# Mutating a minibinder against D-fructose-6-phosphate amidotransferase

The target is a bacterial D-fructose-6-phosphate amidotransferase, or possibly one domain of it.

Target sequence: MSAYAILDLEIFDVEKLQEYKNIAPEIIKKFGGKIIVRGGEPNIVEGNWNPKRVVIIEFPSYEIANDWWNSEDYRKATELRNKGANTNAIIIDGI

Starting binder, 91 residues: HRRSRRRRRRLRRRIRRTINIAMFAAYLLIKGAGPGDKKALIELWTKLDALEDRLEQAEEEGAPEGVLQKIKRAVLAVVAAIEETAREMRR

This is the structural model for those sequences.
């Protein structure tokens, strides 16, 4: 069944984030990923967490999502992302 | 269908151009900003980045003109905030 990567980015370097954005979408697509949440402003309705830019990516399976995350291509992209944003991320299996 | 699709395509292109110009202007301002202004400008740049993603999603889904007009209004609000910050920096 589908699995989901959920990322929360607090951007602090727009140039590095733009470099990441230039390469990340094709890597996601290569693994069959679809960005299903992008561009939405989070409405914080309870608790202490304070997400800034939330992205949810749907993958065909939990295994594929983890293969993407650990792939050489994405790990290189992650180096750029982390130079421009504080990142929290999880991968979770769907039903 | 043909006339409304062409109208939406022109509107989308104008919105994208406005976003790109505003993001570049914000980027240049960030380079010269002090810490407080830099944080504010990065937040505004981030909002434009998110609006660009909304515009791309709207395009992929064939969203009606009303959705594009809402995105346009949000973009113009961010542009106004960037301009206000730029004016304050010059004081």
């Amino acid at each position: 069944m589908s699995a989901y990567a959920i990322l929360d980015l607090e951007i602090f370097d727009v140039e590095k984030l733009q470099e990441y954005k230039n390469i990340a979408p094709e890597i996601i697509k290569k693994f069959g990923g679809k960005i299903i949440v992008r561009g939405g402003e989070p409405n914080i309705v309870e608790g202490n967490w304070n997400p800034k830019r939330v992205v949810i990516i749907e993958f065909p399976s939990y295994e594929i999502a983890n293969d993407w995350w650990n792939s050489e291509d994405y790990r290189k992209a992650t180096e750029l992302r982390n130079k421009g944003a504080n990142t929290n991320a999880i991968i979770i299996d769907g039903i | 269908h043909r006339r409304s699709r062409r109208r939406r395509r022109r509107l989308r292109r104008r919105i994208r151009r406005t976003i790109n110009i505003a993001m570049f202007a914000a980027y240049l301002l960030i380079k010269g900003a002090g810490p407080g202004d830099k944080k504010a400008l990065i937040e505004l740049w981030t909002k434009l980045d998110a609006l660009e993603d909304r515009l791309e999603q709207a395009e992929e889904e064939g969203a009606p003109e009303g959705v594009l007009q809402k995105i346009k209004r949000a973009v113009l609000a961010v542009v106004a905030a960037i301009e206000e910050t730029a004016r304050e920096m010059r004081r």

The site on the target spans helical residues V14, E15, L17, Q18 and K21, strand residues E10, I11 and R53, and loop residues F12, R38, G39, G40, E41 and K52. All structures and binding changes here are computed, not measured.

Each variant is made from the best design so far, called the parent sequence, and compared with it. Residues below belong to the binder unless marked as the target's.

## I42->N and E56->D

Q: Is the variant with I42->N and E56->D going to bind the target worse?

A: Yes, it is predicted to, so the parent sequence stays. In helix 2, I42 rests against target I11, F12 and V14, while E56 only grazes target R38. Polar asparagine probably suits that hydrophobic patch poorly, but the variant cannot be placed reliably, and neither mutation is isolated.

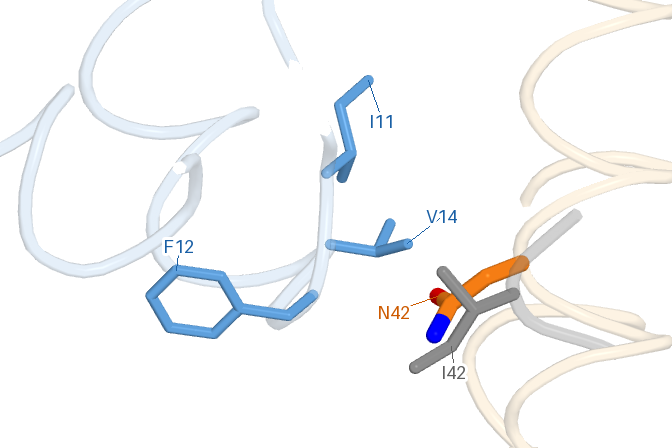
I42->N near target I11, F12 and V14, with the old side chain gray, the new one orange and target residues blue. In every panel, a dashed line is a polar contact in that particular model; the text follows the consensus of the predictions, so the two can differ.

## T46->Y and E60->W

Q: Are T46->Y and E60->W worth making?

A: Probably not; binding is predicted to fall. On helix 2, T46 touches target I11 and E60 forms a salt bridge with target R38. The modelled binding position becomes uncertain, so crowding and lost charge are only possible explanations.

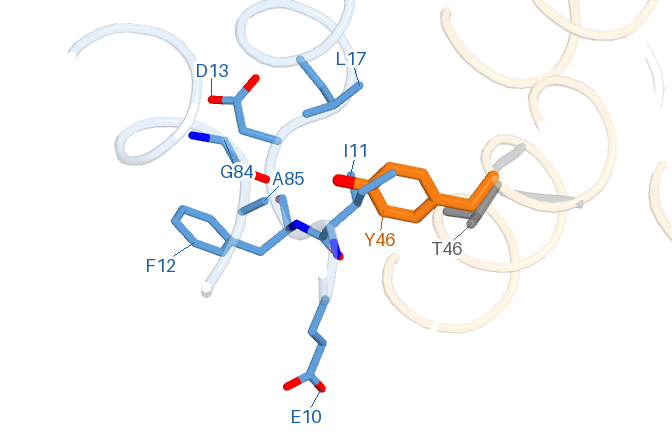
T46->Y overlaid on the earlier design's pose, near target I11, F12 and L17.

## Y27->K and D49->L

Q: Is the variant with Y27->K and D49->L a tighter or a looser binder than the parent sequence?

A: Much tighter, by prediction, and both mutations are carried forward. Position 27 in helix 1 shifts its contact from target E15 to target V14. In helix 2, L49 packs against target K21 and R53, where aspartate forms salt bridges, and E52 now pairs with target K21. Leucine may suit the long carbon stems of these basic side chains.

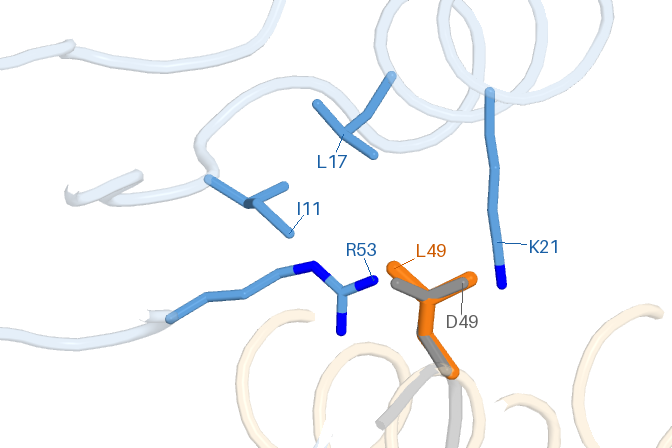
D49->L beside target I11, L17, K21 and R53.

## A50->Q and D53->Q

Q: How do A50->Q and D53->Q affect this binder?

A: The variant is predicted to underperform the parent sequence badly. In helix 2, A50 lies against target G39, and D53 forms salt bridges with target K21, R38 and R53. No dependable arrangement emerges. Lost charge at 53 or extra bulk at 50 could be responsible.

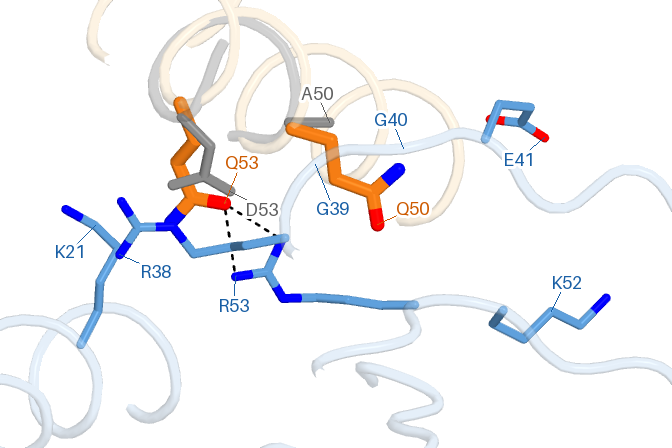
D53->Q and A50->Q near target K21, R38, G39 and R53.

## W45->L and A50->S

Q: True or false: W45->L with A50->S strengthens binding?

A: False; predicted binding weakens. W45 in helix 2 covers target I11, V14 and Q18, of which leucine reaches only V14. K27 and I30 also lose target V14, while S50 still meets target G39. Reduced hydrophobic coverage is a plausible cause.

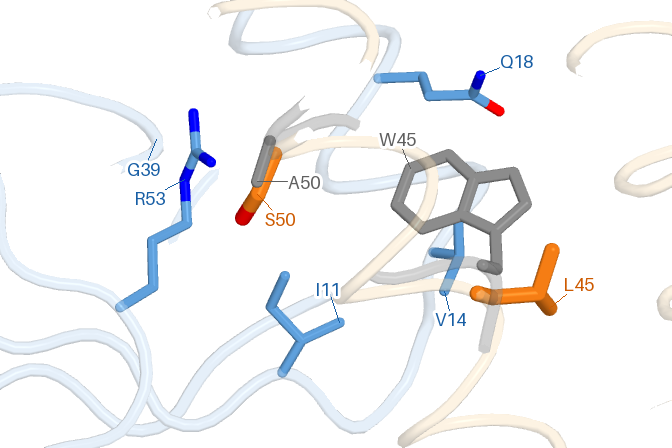
W45->L and A50->S with target I11, V14, Q18 and G39.

## L49->G and R54->G

Q: Will the variant with L49->G and R54->G bind worse?

A: Yes, far worse in the prediction, with no trustworthy placement. Glycine removes the leucine that leans on target K21 and R53, and an arginine that merely brushes target G39. Two flexible glycines may also destabilize helix 2.

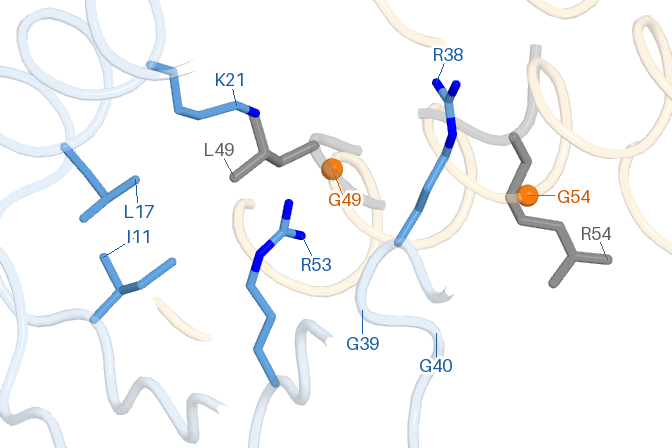
L49->G and R54->G near target K21, G39 and R53.

## K27->G and A50->T

Q: Is K27->G with A50->T worth it?

A: Probably not; binding is predicted to fall sharply. Position 27 loses its hold on target V14. T50 keeps target G39, adds target G40 and hydrogen-bonds to target R53, yet this does not rescue the variant. Branched threonine may fit awkwardly so close to the target loop.

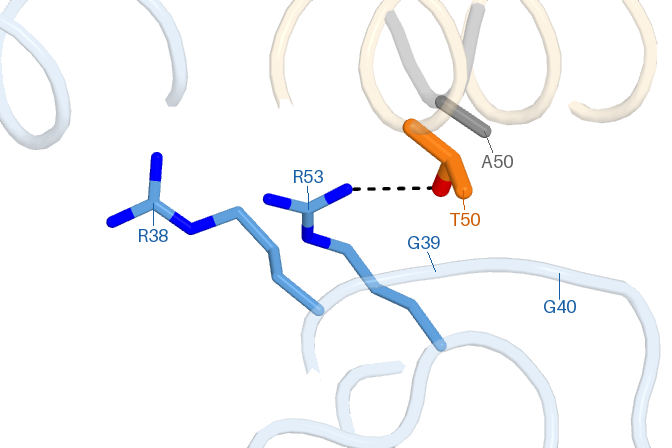
A50->T beside target R38, G39, G40 and R53.

## T46->W and E56->M

Q: Do T46->W and E56->M make a tighter or a looser binder?

A: A much looser one is predicted. Tryptophan reaches beyond target I11 to target L9, R38, G39, R53 and V55, but L49 loses its packing and D53 its salt bridge with target R53. M56 gives up a salt bridge to target R38. The large ring may displace more useful interactions than it adds.

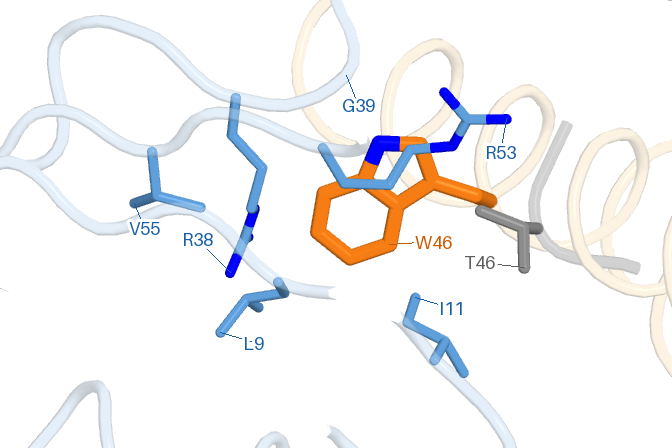
T46->W among target L9, I11, R38, G39, R53 and V55.

## I42->V and L49->G

Q: How does I42->V with L49->G compare with the parent sequence?

A: It is expected to fall far short, and where it sits is unclear. Valine shortens the side chain facing target I11, F12 and V14, and glycine removes the one facing target K21 and R53. Both variants containing L49->G fare badly, suggesting that this position needs a side chain.

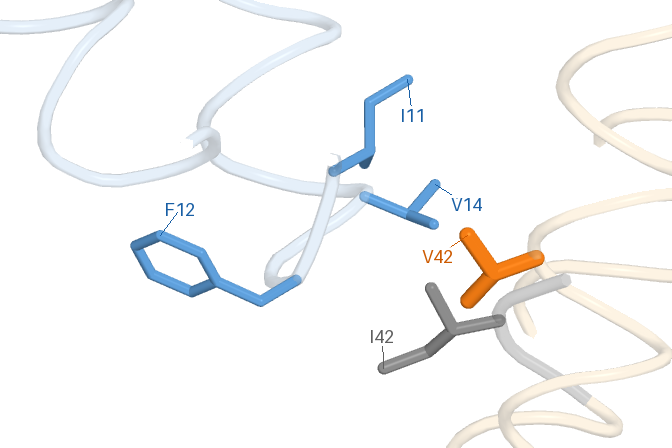
I42->V beside target I11, F12 and V14.

## K27->G and L49->W

Q: True or false: K27->G with L49->W strengthens binding?

A: False; predicted binding is essentially unchanged, and the parent sequence stays. W49 retains target K21 and R53 and adds target I11, L17 and Y20. Meanwhile, G27 hardly reaches target V14, and D53 loses its salt bridges to target K21 and R38. Gains and losses may cancel.

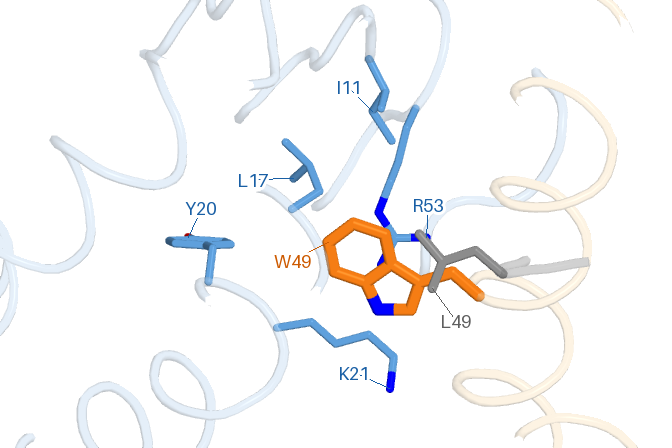
L49->W among target I11, L17, Y20, K21 and R53.

## K27->F and L49->D

Q: Is the variant with K27->F and L49->D going to bind worse?

A: Yes, a large loss is predicted. F27 contacts target V14 and E15. D49 regains salt bridges with target K21 and R53, while D53 loses its bridge to target R38. The new charge pairs may not repay the cost of stripping water from aspartate.

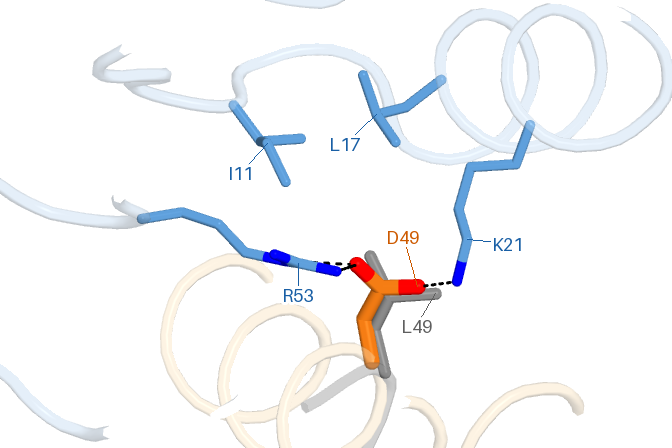
L49->D near target I11, L17, K21 and R53.

## W45->A and D53->E

Q: Are W45->A and D53->E worth adopting?

A: Not for binding; no change is expected, and neither is kept. A45 retains only target V14, which M23 now also touches. E53 preserves salt bridges with target K21 and R53, though not with target R38. Tryptophan appears dispensable in this pairing, and keeping the negative charge may be what matters at 53.

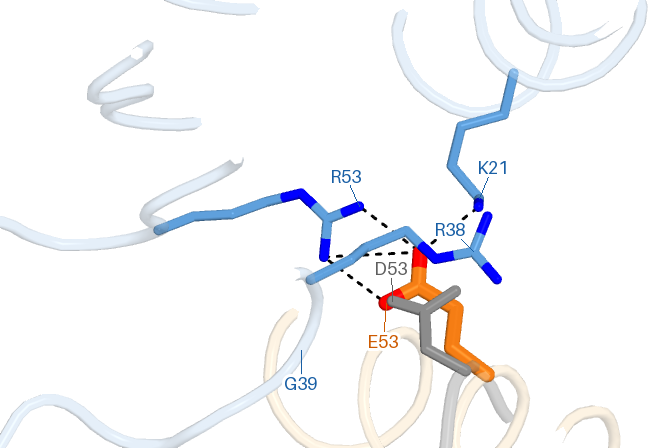
D53->E with target K21, R38, G39 and R53.

## L49->D and I82->V

Q: Is binding tighter or looser with L49->D and I82->V?

A: Looser, according to the prediction. Position 82 in helix 3 makes no lasting contact with the target in either form. That points toward D49, which again trades hydrophobic packing for salt bridges with target K21 and R53, although valine could affect the fold.

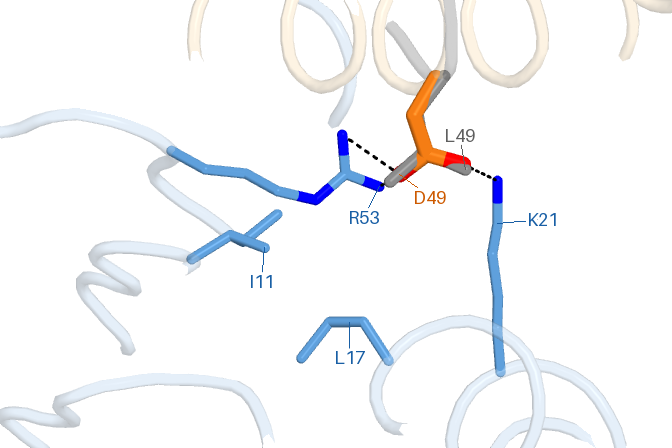
L49->D facing target K21 and R53.

## K27->M and W45->V

Q: What do K27->M and W45->V do to this binder?

A: They are predicted to leave it far behind the parent sequence. M27 touches target V14 and E15, but V45 loses target I11 and Q18. I30 and I42 also lose target V14, and L49 loses target R53. Valine, a modest helix former, may unsettle the neighboring packing; size alone would not explain why alanine is tolerated alongside E53.

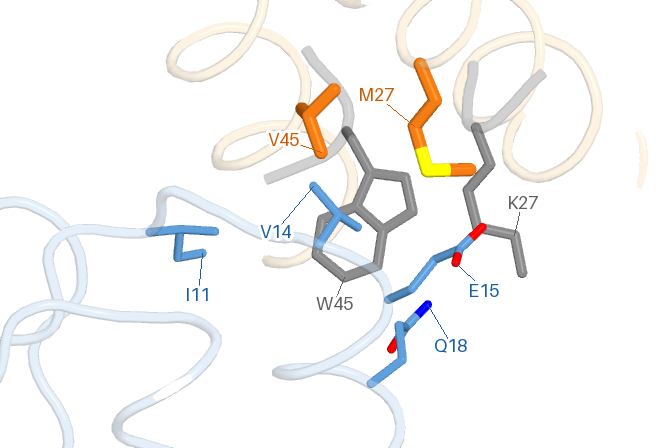
K27->M and W45->V with target I11, V14, E15 and Q18.

## A50->G and A74->R

Q: True or false: A50->G with A74->R strengthens binding?

A: True, predicted binding improves, and both join the parent sequence. G50 only skims target G39, but D53 and R54 now settle against that residue, and K27 gains a salt bridge to target E15. Position 74 in helix 3 has no persistent target contact before or after. Removing the methyl group at 50 may let helix 2 approach the target loop.

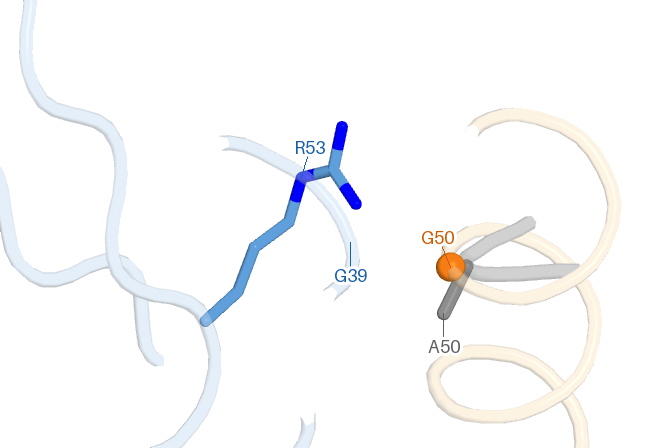
A50->G beside target G39 and R53.

## K27->Y and L49->D

Q: Will K27->Y with L49->D make binding worse?

A: Yes, far worse as modelled. Both mutations restore starting residues. Y27 touches target E15 but loses lysine's salt bridge to it and the contact with target V14, while D49 pairs with target K21 and R53. This supports the value of K27 and L49 together without separating them.

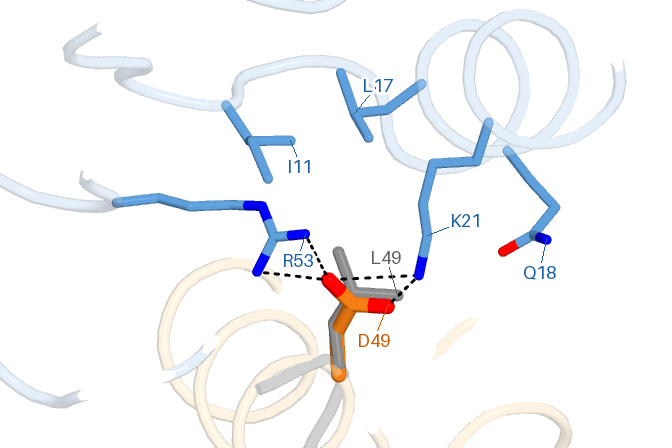
L49->D with target L17, Q18, K21 and R53.

## K38->Y and T46->I

Q: Would K38->Y and T46->I be worthwhile?

A: Probably not; a steep drop in binding is predicted. In helix 2, K38 scarcely meets target F12, and T46 sits against target I11. The variant has no reliable docked structure to explain the loss, though every larger residue tried at 46 accompanies a decline.

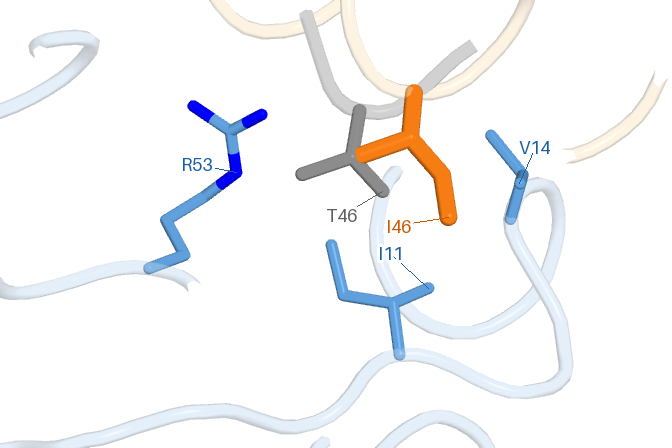
T46->I near target I11, V14 and R53.

## R5->T and A77->E

Q: Is the variant with R5->T and A77->E a tighter or a looser binder?

A: It is predicted to be tighter, and both mutations are kept. Neither position 5 in helix 1 nor 77 in helix 3 steadily touches the target, before or after. K47 gains packing against target E41, but the contacts do not clearly explain the improvement.

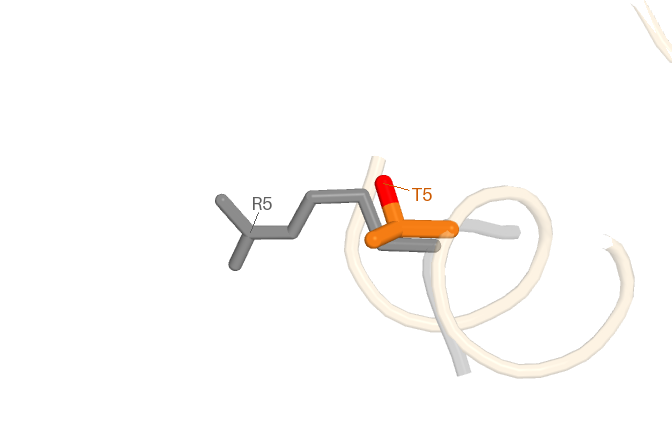
R5->T, with no target residue close enough to draw.

## L49->D and R74->A

Q: How does the binder fare with L49->D and R74->A?

A: It is predicted to underperform the parent sequence by a wide margin. In the current parent, R74 forms a salt bridge with target E41. Alanine removes it, and K47 loses that partner too. D49 again pairs with target K21 and R53 in place of leucine's packing, so either mutation could contribute.

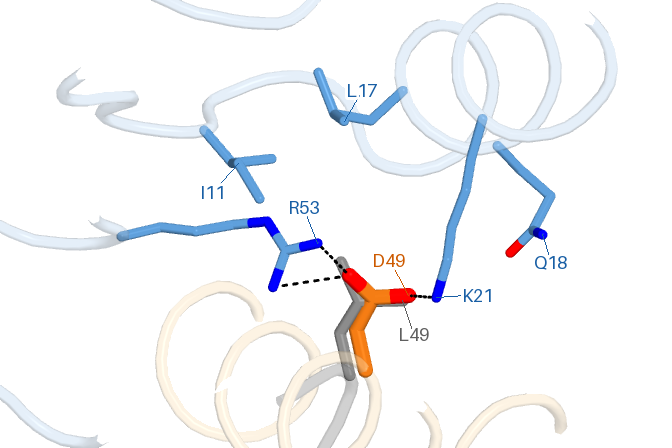
L49->D amid target I11, L17, Q18, K21 and R53.

## The final design and what the target favors

The best design carries R5->T, Y27->K, D49->L, A50->G, A74->R and A77->E. It is predicted to bind far better than the start, with a confidently modelled interface.

Final sequence: HRRSTRRRRRLRRRIRRTINIAMFAAKLLIKGAGPGDKKALIELWTKLLGLEDRLEQAEEEGAPEGVLQKIKRRVLEVVAAIEETAREMRR

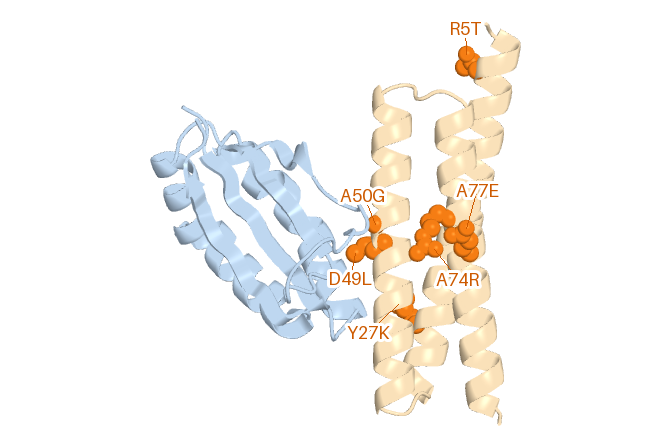
The final complex, with the target pale blue, the binder pale orange and side chains that differ from the start as orange spheres.

The predictions favor an interface carried by helix 2, with hydrophobic I42 and W45 over the target patch around I11 and V14, and compact T46 against target I11. At 49 they favor a hydrophobic side chain against target K21 and R53: leucine, or tryptophan in the one pairing tried. Position 50, opposite target G39, appears best kept very small.

Around this core, they favor complementary charges: an acid at 53 for the target's K21, R38 and R53 cluster, E56 for target R38, E43 for target K52, K27 for target E15, and K47 and R74 for target E41.

They disfavor aspartate or glycine at 49, asparagine at 42, leucine or valine at 45, larger residues at 46 or 50, and glutamine at 53. Because the mutations come in pairs, these preferences are inferences. The most consistent concerns position 49, where every return to aspartate accompanies weaker predicted binding despite the salt bridges it forms.